Scientist: Which surface of the target, a class I SAM-dependent RNA methyltransferase from Terriglobia, does this 64-residue minibinder cover?

The target sequence is MVEGLVEEVVGEMAGETALDLYAGVGLFSLPLAKRFGKVTAVESNPSAVHDLQYNAAEHGVEVEAQRMQAEQYLGGLTAAPEVIVADPPRSGLGKNVTKHLARLKAPKLVLVSCDPATLARDLGALTAAGYGLKRMTVVDLFPQTFHVEVVAELGLG

The binder starts as MPKGNYEIRVEGDTLFVTLWPSTDEEDVKEALEEAEEVAEANGIYFERESFEQYFPVYLVILNQ

Predicted complex (target, then binder):
Amino acid sequence: MVEGLVEEVVGEMAGETALDLYAGVGLFSLPLAKRFGKVTAVESNPSAVHDLQYNAAEHGVEVEAQRMQAEQYLGGLTAAPEVIVADPPRSGLGKNVTKHLARLKAPKLVLVSCDPATLARDLGALTAAGYGLKRMTVVDLFPQTFHVEVVAELGLG
Amino acid sequence: MPKGNYEIRVEGDTLFVTLWPSTDEEDVKEALEEAEEVAEANGIYFERESFEQYFPVYLVILNQ
């Protein structure tokens, strides 16, 4: 169930600042907003941003939506949030995004992926940059099909 | 709750298999076997190859 995935990504995390780097319609941003004082949601698709803002209003939560590509947003960011959640497209984070994440050094990253090769590449880049894998959860979202998602939590160290 | 150096749980129709830094190669093998048993017991279709694809990724990262 999508609810189980959201619980796995957001869990018991709480704090002051969180960034949802590929926010979509706010699947993670909205529950993060219940646990963090400020949530920024980055999403380049205008329809998705519109739906995210509508969904945030409907759920009575505050989310700062930034209509930008992830690389573009990160390139202008100088202060790391406490947590970055990333559910990138099938192609993954990519070299430039991982470089920015390594520069920013947010103490916690939560990466969601559905492709083993892309996950290996992204985790390899992040661990080479000083992140450590703290847990990896494989989630079977649909019991009658092969829809598997992976949640990887990384921390500095 | 962790079982050994991994955790397997079901919530509704969703199977979760969690690995930590303490999970070694033998633990990964055991987790896979138990995940299949748990899935079958709960009527969840278990595609062993789909789950197995992620365990080599995990083991490579641990050895770095």

Colleague: It covers an exposed strand edge and the helices and loops around it. The binder's second strand pairs with target M136, V138 and D140, while its second helix lies across target P116, L119, A120, L123 and L133. The structures and every effect on binding are computed from how a model judges the interface, and none is measured.

Scientist: Each mutant is built on the current lead and compared with it, beginning with the starting design. What does Q53E do?

Colleague: Binder Q53, in the second helix, rests against target P116. With glutamate there, predicted binding is unchanged, and the starting design stays. E53 has no lasting contact with the target, and nearby packing shifts, which suggests the glutamine's contact is dispensable.

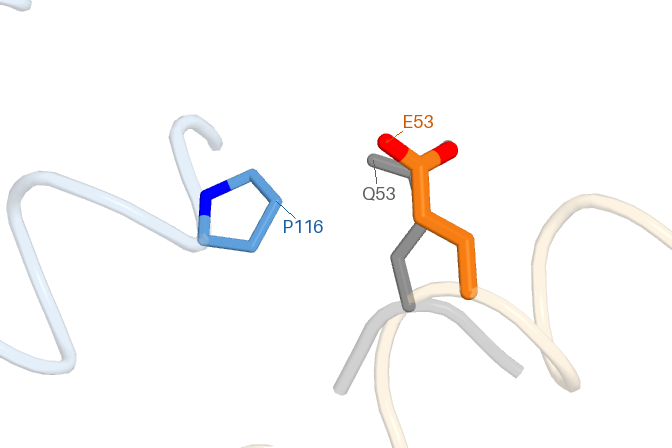
Q53E beside target P116, with the old side chain gray, the new one orange and target residues blue. Throughout, dashed lines are the polar contacts of just the one model drawn; some don't hold up in repeat predictions, and the text doesn't count them.

Scientist: How about E47Y?

Colleague: Binder E47 sits in a loop against target F146. The mutant scores about level with the current lead and is set aside. Tyrosine touches target P143 and F146 and hydrogen-bonds to the P143 backbone, but binder D13, I44 and Y45 lose their contacts with that proline. The gains and losses may cancel.

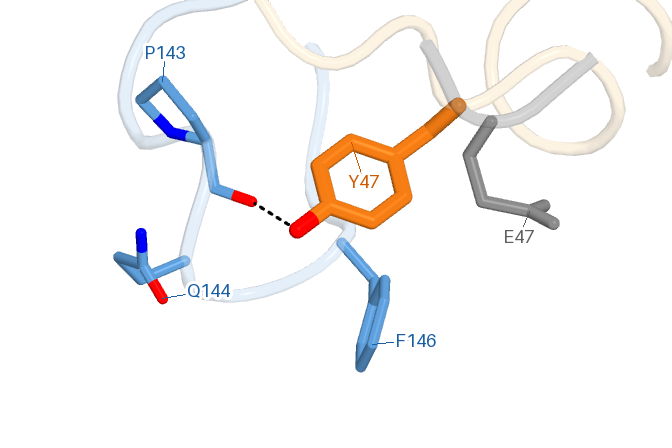
E47Y with target P143, Q144 and F146.

Scientist: What happens with L19P?

Colleague: Binder L19, in the second strand, shares a backbone hydrogen bond with target M136. The predicted effect is strongly negative, so leucine stays. The mutant cannot be placed reliably on the target. Proline lacks an amide hydrogen and restricts the backbone, so it probably disrupts the strand pairing.

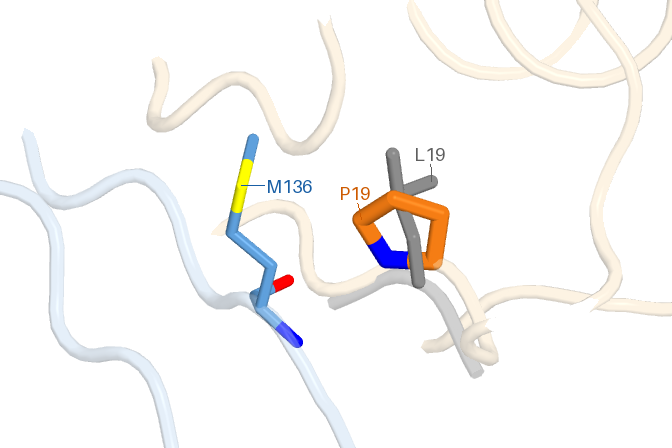
L19P overlaid on the earlier design's pose, beside target M136.

Scientist: And Y54F, in the second helix?

Colleague: Binder Y54 lies against target D115, P116, L119, V148 and V150, and hydrogen-bonds to the backbone of C114 and D115. Predicted binding is improved, and this mutant becomes the current lead. Phenylalanine gives up those hydrogen bonds but touches all the same residues, while some binder contacts with target P143 drop away. In this largely nonpolar pocket, the hydroxyl's bonds may not repay the cost of removing it from water.

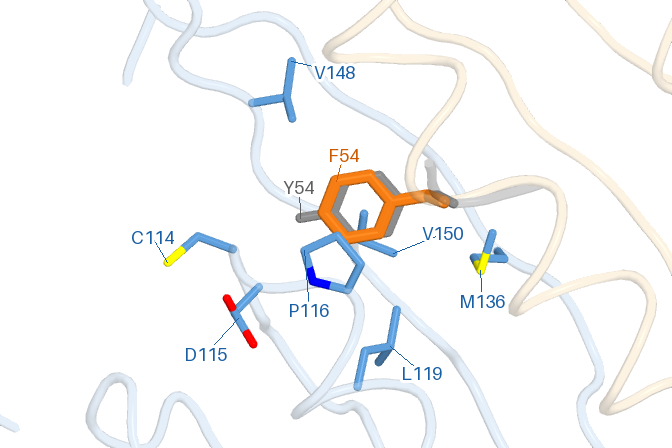
Y54F among target C114, D115, P116, L119, M136, V148 and V150.

Scientist: What about L62I, farther along that helix?

Colleague: Binder L62 makes no consistent contact with the target. The mutant is expected to be a stronger binder, and the change is carried forward. Isoleucine only grazes target L133, and binder F51 loses its contact with target V148, so the contacts do not readily explain the gain.

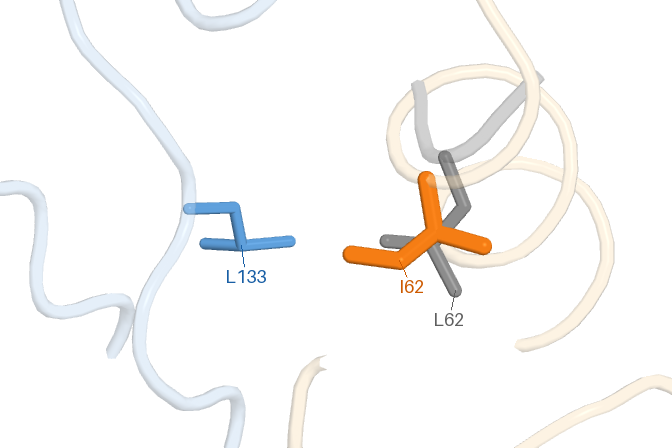
L62I near target L133.

Scientist: How does S50L fare?

Colleague: Binder S50, early in the second helix, just brushes target F146 and V148. Predicted binding is about the same, so serine remains. Leucine settles against target V148, and binder F51 regains that contact, but binder E47 leaves target F146. The added nonpolar surface seems to bring no net benefit.

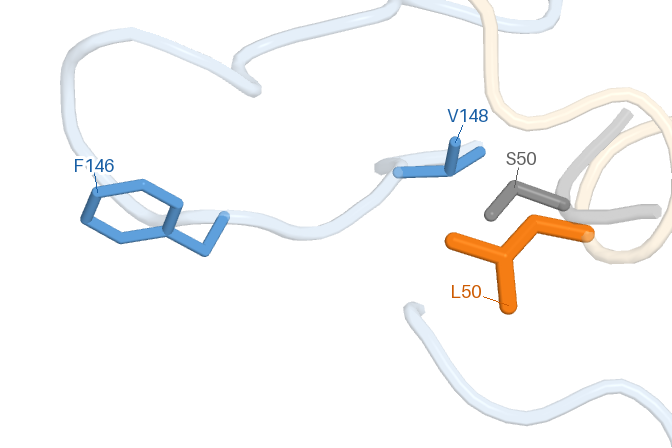
S50L with target F146 and V148.

Scientist: What does V57S do?

Colleague: Binder V57 faces a target helix, touching its P116, L119 and A120. Serine is predicted to weaken binding and is not kept. It hydrogen-bonds to the backbone of target P116 and A120 and still touches L119 and A120. Those polar bonds are probably a poor exchange for valine's fit against a nonpolar patch.

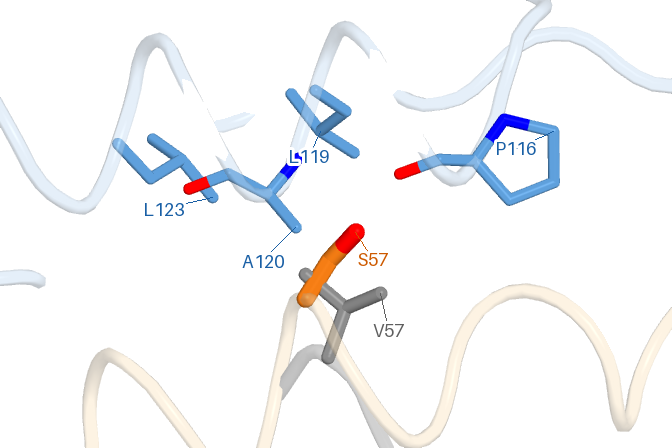
V57S with target P116, L119, A120 and L123.

Scientist: And its neighbor, with Y58F?

Colleague: Binder Y58 leans on target L133 and M136. This mutant scores above the current lead and replaces it, adding Y58F to Y54F+L62I. Phenylalanine keeps the same partners, and binder F51 picks up target V148. Leucine and methionine side chains offer a hydroxyl little, so the plain ring likely suits them better.

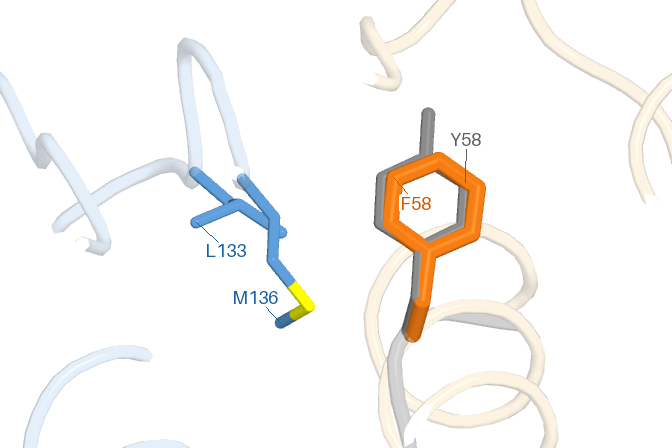
Y58F beside target L133 and M136.

Scientist: Back on the strand, what about L19Y?

Colleague: Binder L19 still pairs with the backbone of target M136. Predicted binding is reduced, and leucine is retained. Tyrosine preserves that hydrogen bond, so the contacts leave the loss unexplained. Perhaps the larger ring fits poorly, which would mean the side chain matters here as well as the backbone.

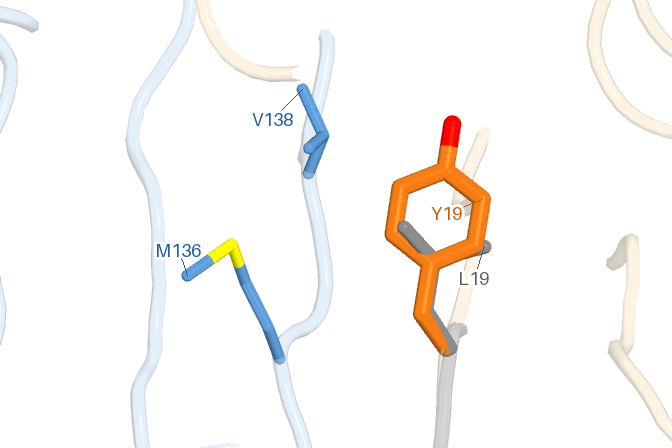
L19Y with target M136 and V138.

Scientist: What comes of V57F?

Colleague: Binder V57 is nestled against target P116, L119 and A120. The mutant scores far below the current lead and is dropped. The ring reaches target L123 but leaves P116, and binder F54 loses target V138 as binder F55 gains it. The bulk may push the helix out of position. Taken with the serine result, this suggests the site needs something both compact and nonpolar.

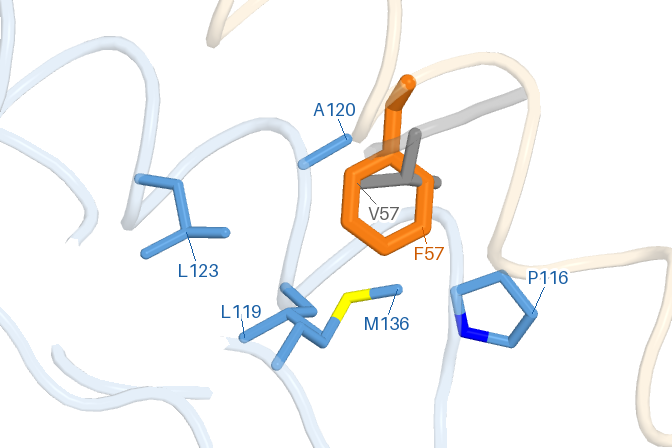
V57F among target P116, L119, A120, L123 and M136.

Scientist: How about D24T?

Colleague: Binder D24 is in a loop, with no stable hold on the target. The predicted effect is neutral, and aspartate stays. Threonine finds no partner either, which probably explains why removing the charge matters little.

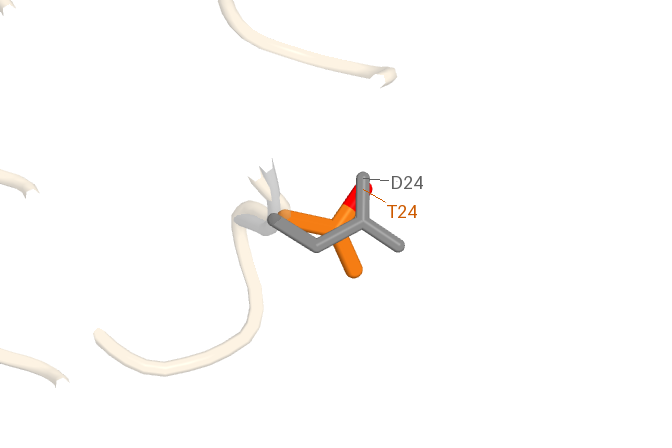
D24T, with no target residue close enough to draw.

Scientist: And D13S?

Colleague: Binder D13, in the loop before the second strand, lightly touches target D140 and F142. Predicted binding is unchanged, as is the current lead. Serine skims target M1 and P143 instead, apparently trading one marginal arrangement for another.

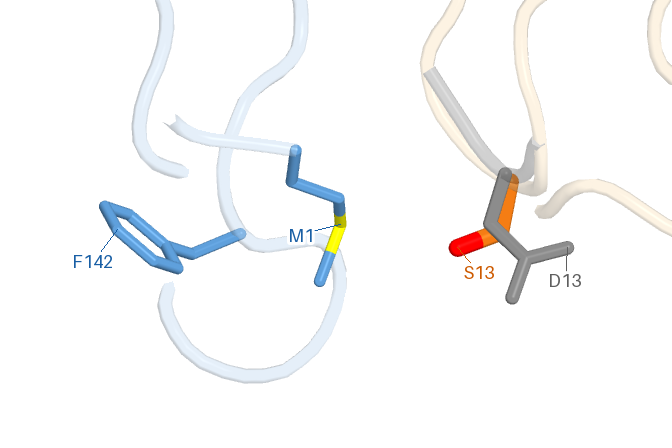
D13S near target M1 and F142.

Scientist: What does P56D do?

Colleague: Binder P56 lies within the second helix and has no regular target partner. The predicted effect is positive, making this the current lead. Aspartate has no such partner either, but binder F55 now meets target V138, and binder D13 meets target P143. Replacing proline restores a backbone amide hydrogen and may let the helix sit better, so the benefit could owe more to losing proline than to gaining aspartate.

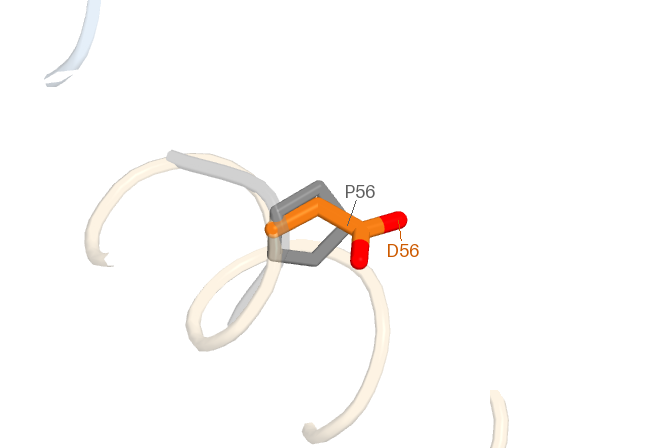
P56D, with no target residue near enough to show.

Scientist: What about E34D, in the first helix?

Colleague: Binder E34 does not engage the target. The mutant scores about the same as the current lead and is left behind. Aspartate keeps the charge and also stays out of the interface, so the shorter side chain likely goes unnoticed there.

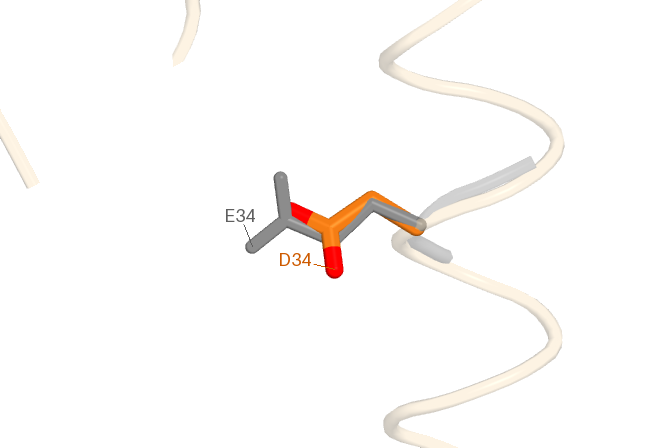
E34D, with no target residue within drawing range.

Scientist: How does I44L turn out?

Colleague: In the current lead, binder loop residue I44 touches target P143. Predicted binding holds steady, and isoleucine is kept. Leucine does not maintain the contact, which suggests it contributes little.

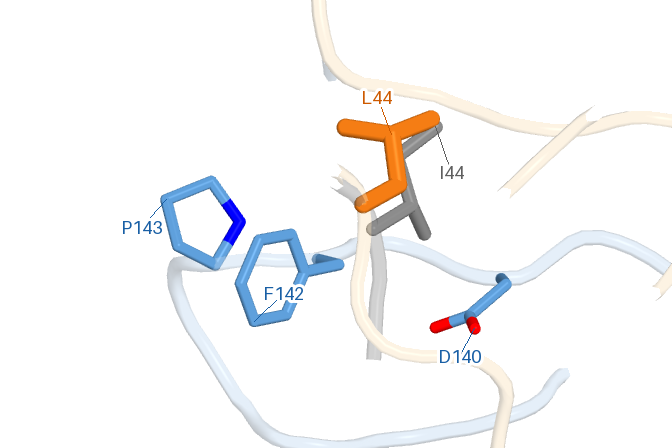
I44L near target D140, F142 and P143.

Scientist: And T18S, on the pairing strand?

Colleague: Binder T18 rests on target R135 and hydrogen-bonds to target T137. The change is predicted neither to strengthen nor to weaken binding, so it is not adopted. Serine keeps the hydrogen bond and loses the packing, so threonine's methyl group appears optional.

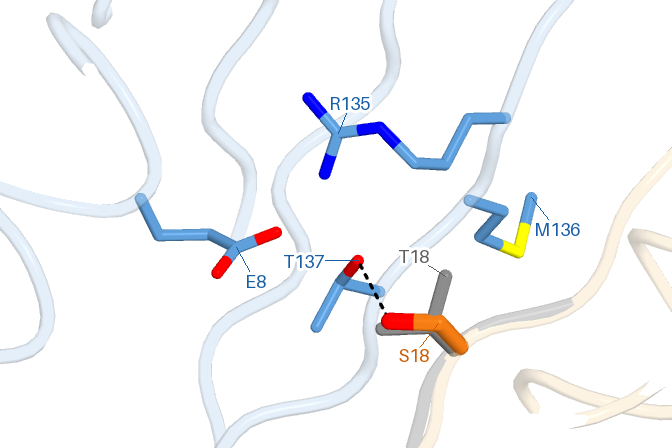
T18S with target E8, R135, M136 and T137.

Scientist: What happens with F55L?

Colleague: Binder F55, in the second helix, sits against target V138. This mutant scores on a par with the current lead, which stands. Leucine only just reaches that valine, suggesting that close packing from this position is not essential.

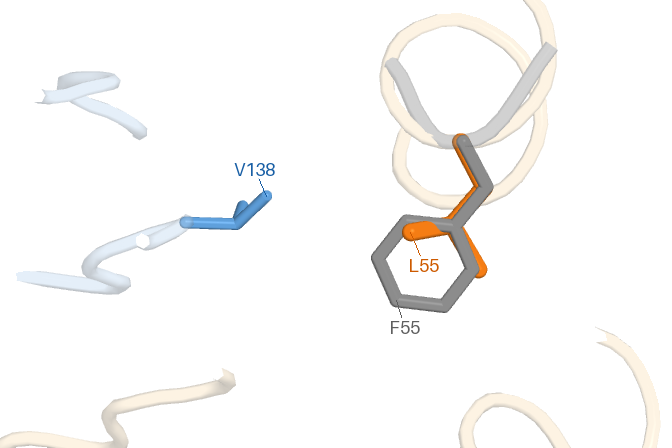
F55L beside target V138.

Scientist: How about D13V?

Colleague: Binder D13 now rests against target P143. The predicted effect is neutral, and aspartate remains. Valine keeps that contact and adds target M1. Since charged, polar and nonpolar residues fare alike, this loop position seems permissive.

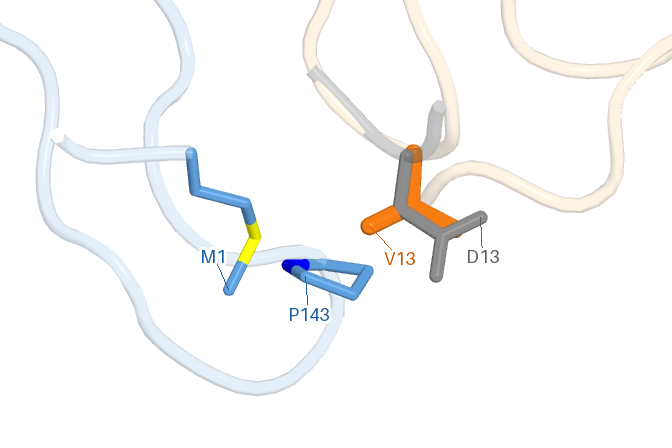
D13V with target M1 and P143.

Scientist: What does F16Y do?

Colleague: Binder F16 extends from the second strand to target G4 and E8 in a helix and T137 and V139 in a strand. Predicted binding is unchanged, so phenylalanine stays. Tyrosine keeps these partners, though binder D13 slips off target P143. The partly polar surroundings may accommodate a hydroxyl without rewarding it.

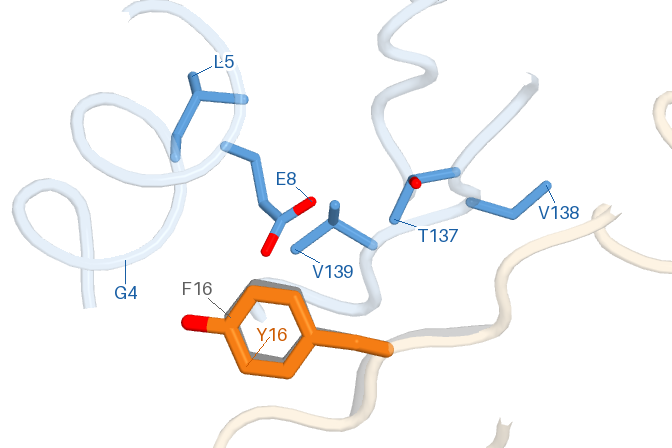
F16Y among target G4, L5, E8, T137, V138 and V139.

Scientist: Which design comes out best overall?

Colleague: The one carrying Y54F+P56D+Y58F+L62I. It is expected to be a far stronger binder than the starting design, and its interface is modelled with confidence.

Its sequence is MPKGNYEIRVEGDTLFVTLWPSTDEEDVKEALEEAEEVAEANGIYFERESFEQFFDVFLVIINQ

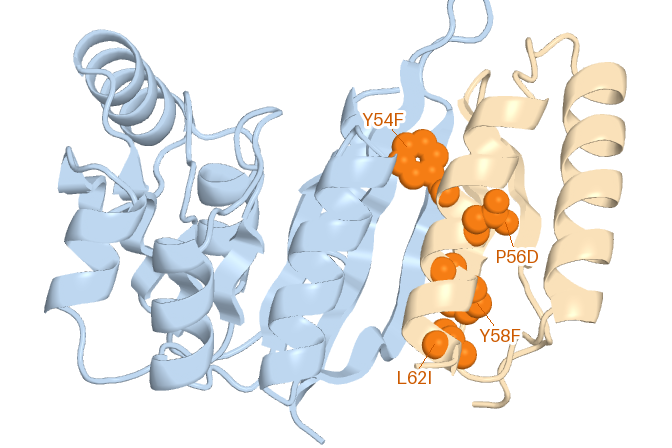
The whole final complex, with the target pale blue, the binder pale orange and the side chains that differ from the start as orange spheres.

Scientist: So what does this target want from a binder?

Colleague: The predictions favor a paired strand beside a helix with a nonpolar face. Binder L15, V17 and L19 make backbone hydrogen bonds to target D140, V138 and M136. Leucine is preferred at binder position 19, where tyrosine scores lower and proline far lower. Position 16 accepts phenylalanine or tyrosine, and position 18 threonine or serine.

On the binder's helix, they favor phenylalanine over tyrosine at 54, in the pocket around target P116, L119, V148 and V150, and at 58, against target L133 and M136. Binder position 57 does best with compact, nonpolar valine, so avoid polar serine and especially bulky phenylalanine there. Aspartate is favored over proline at 56, possibly for the helix's sake, and isoleucine over leucine at 62, for less clear reasons.

The changes in the binder's loops and first helix make little predicted difference. Extra hydrogen bonds are no guarantee of a gain either: on this target's nonpolar patch, the predictions favor a well-fitting hydrophobic side chain over a hydroxyl that bonds to the backbone.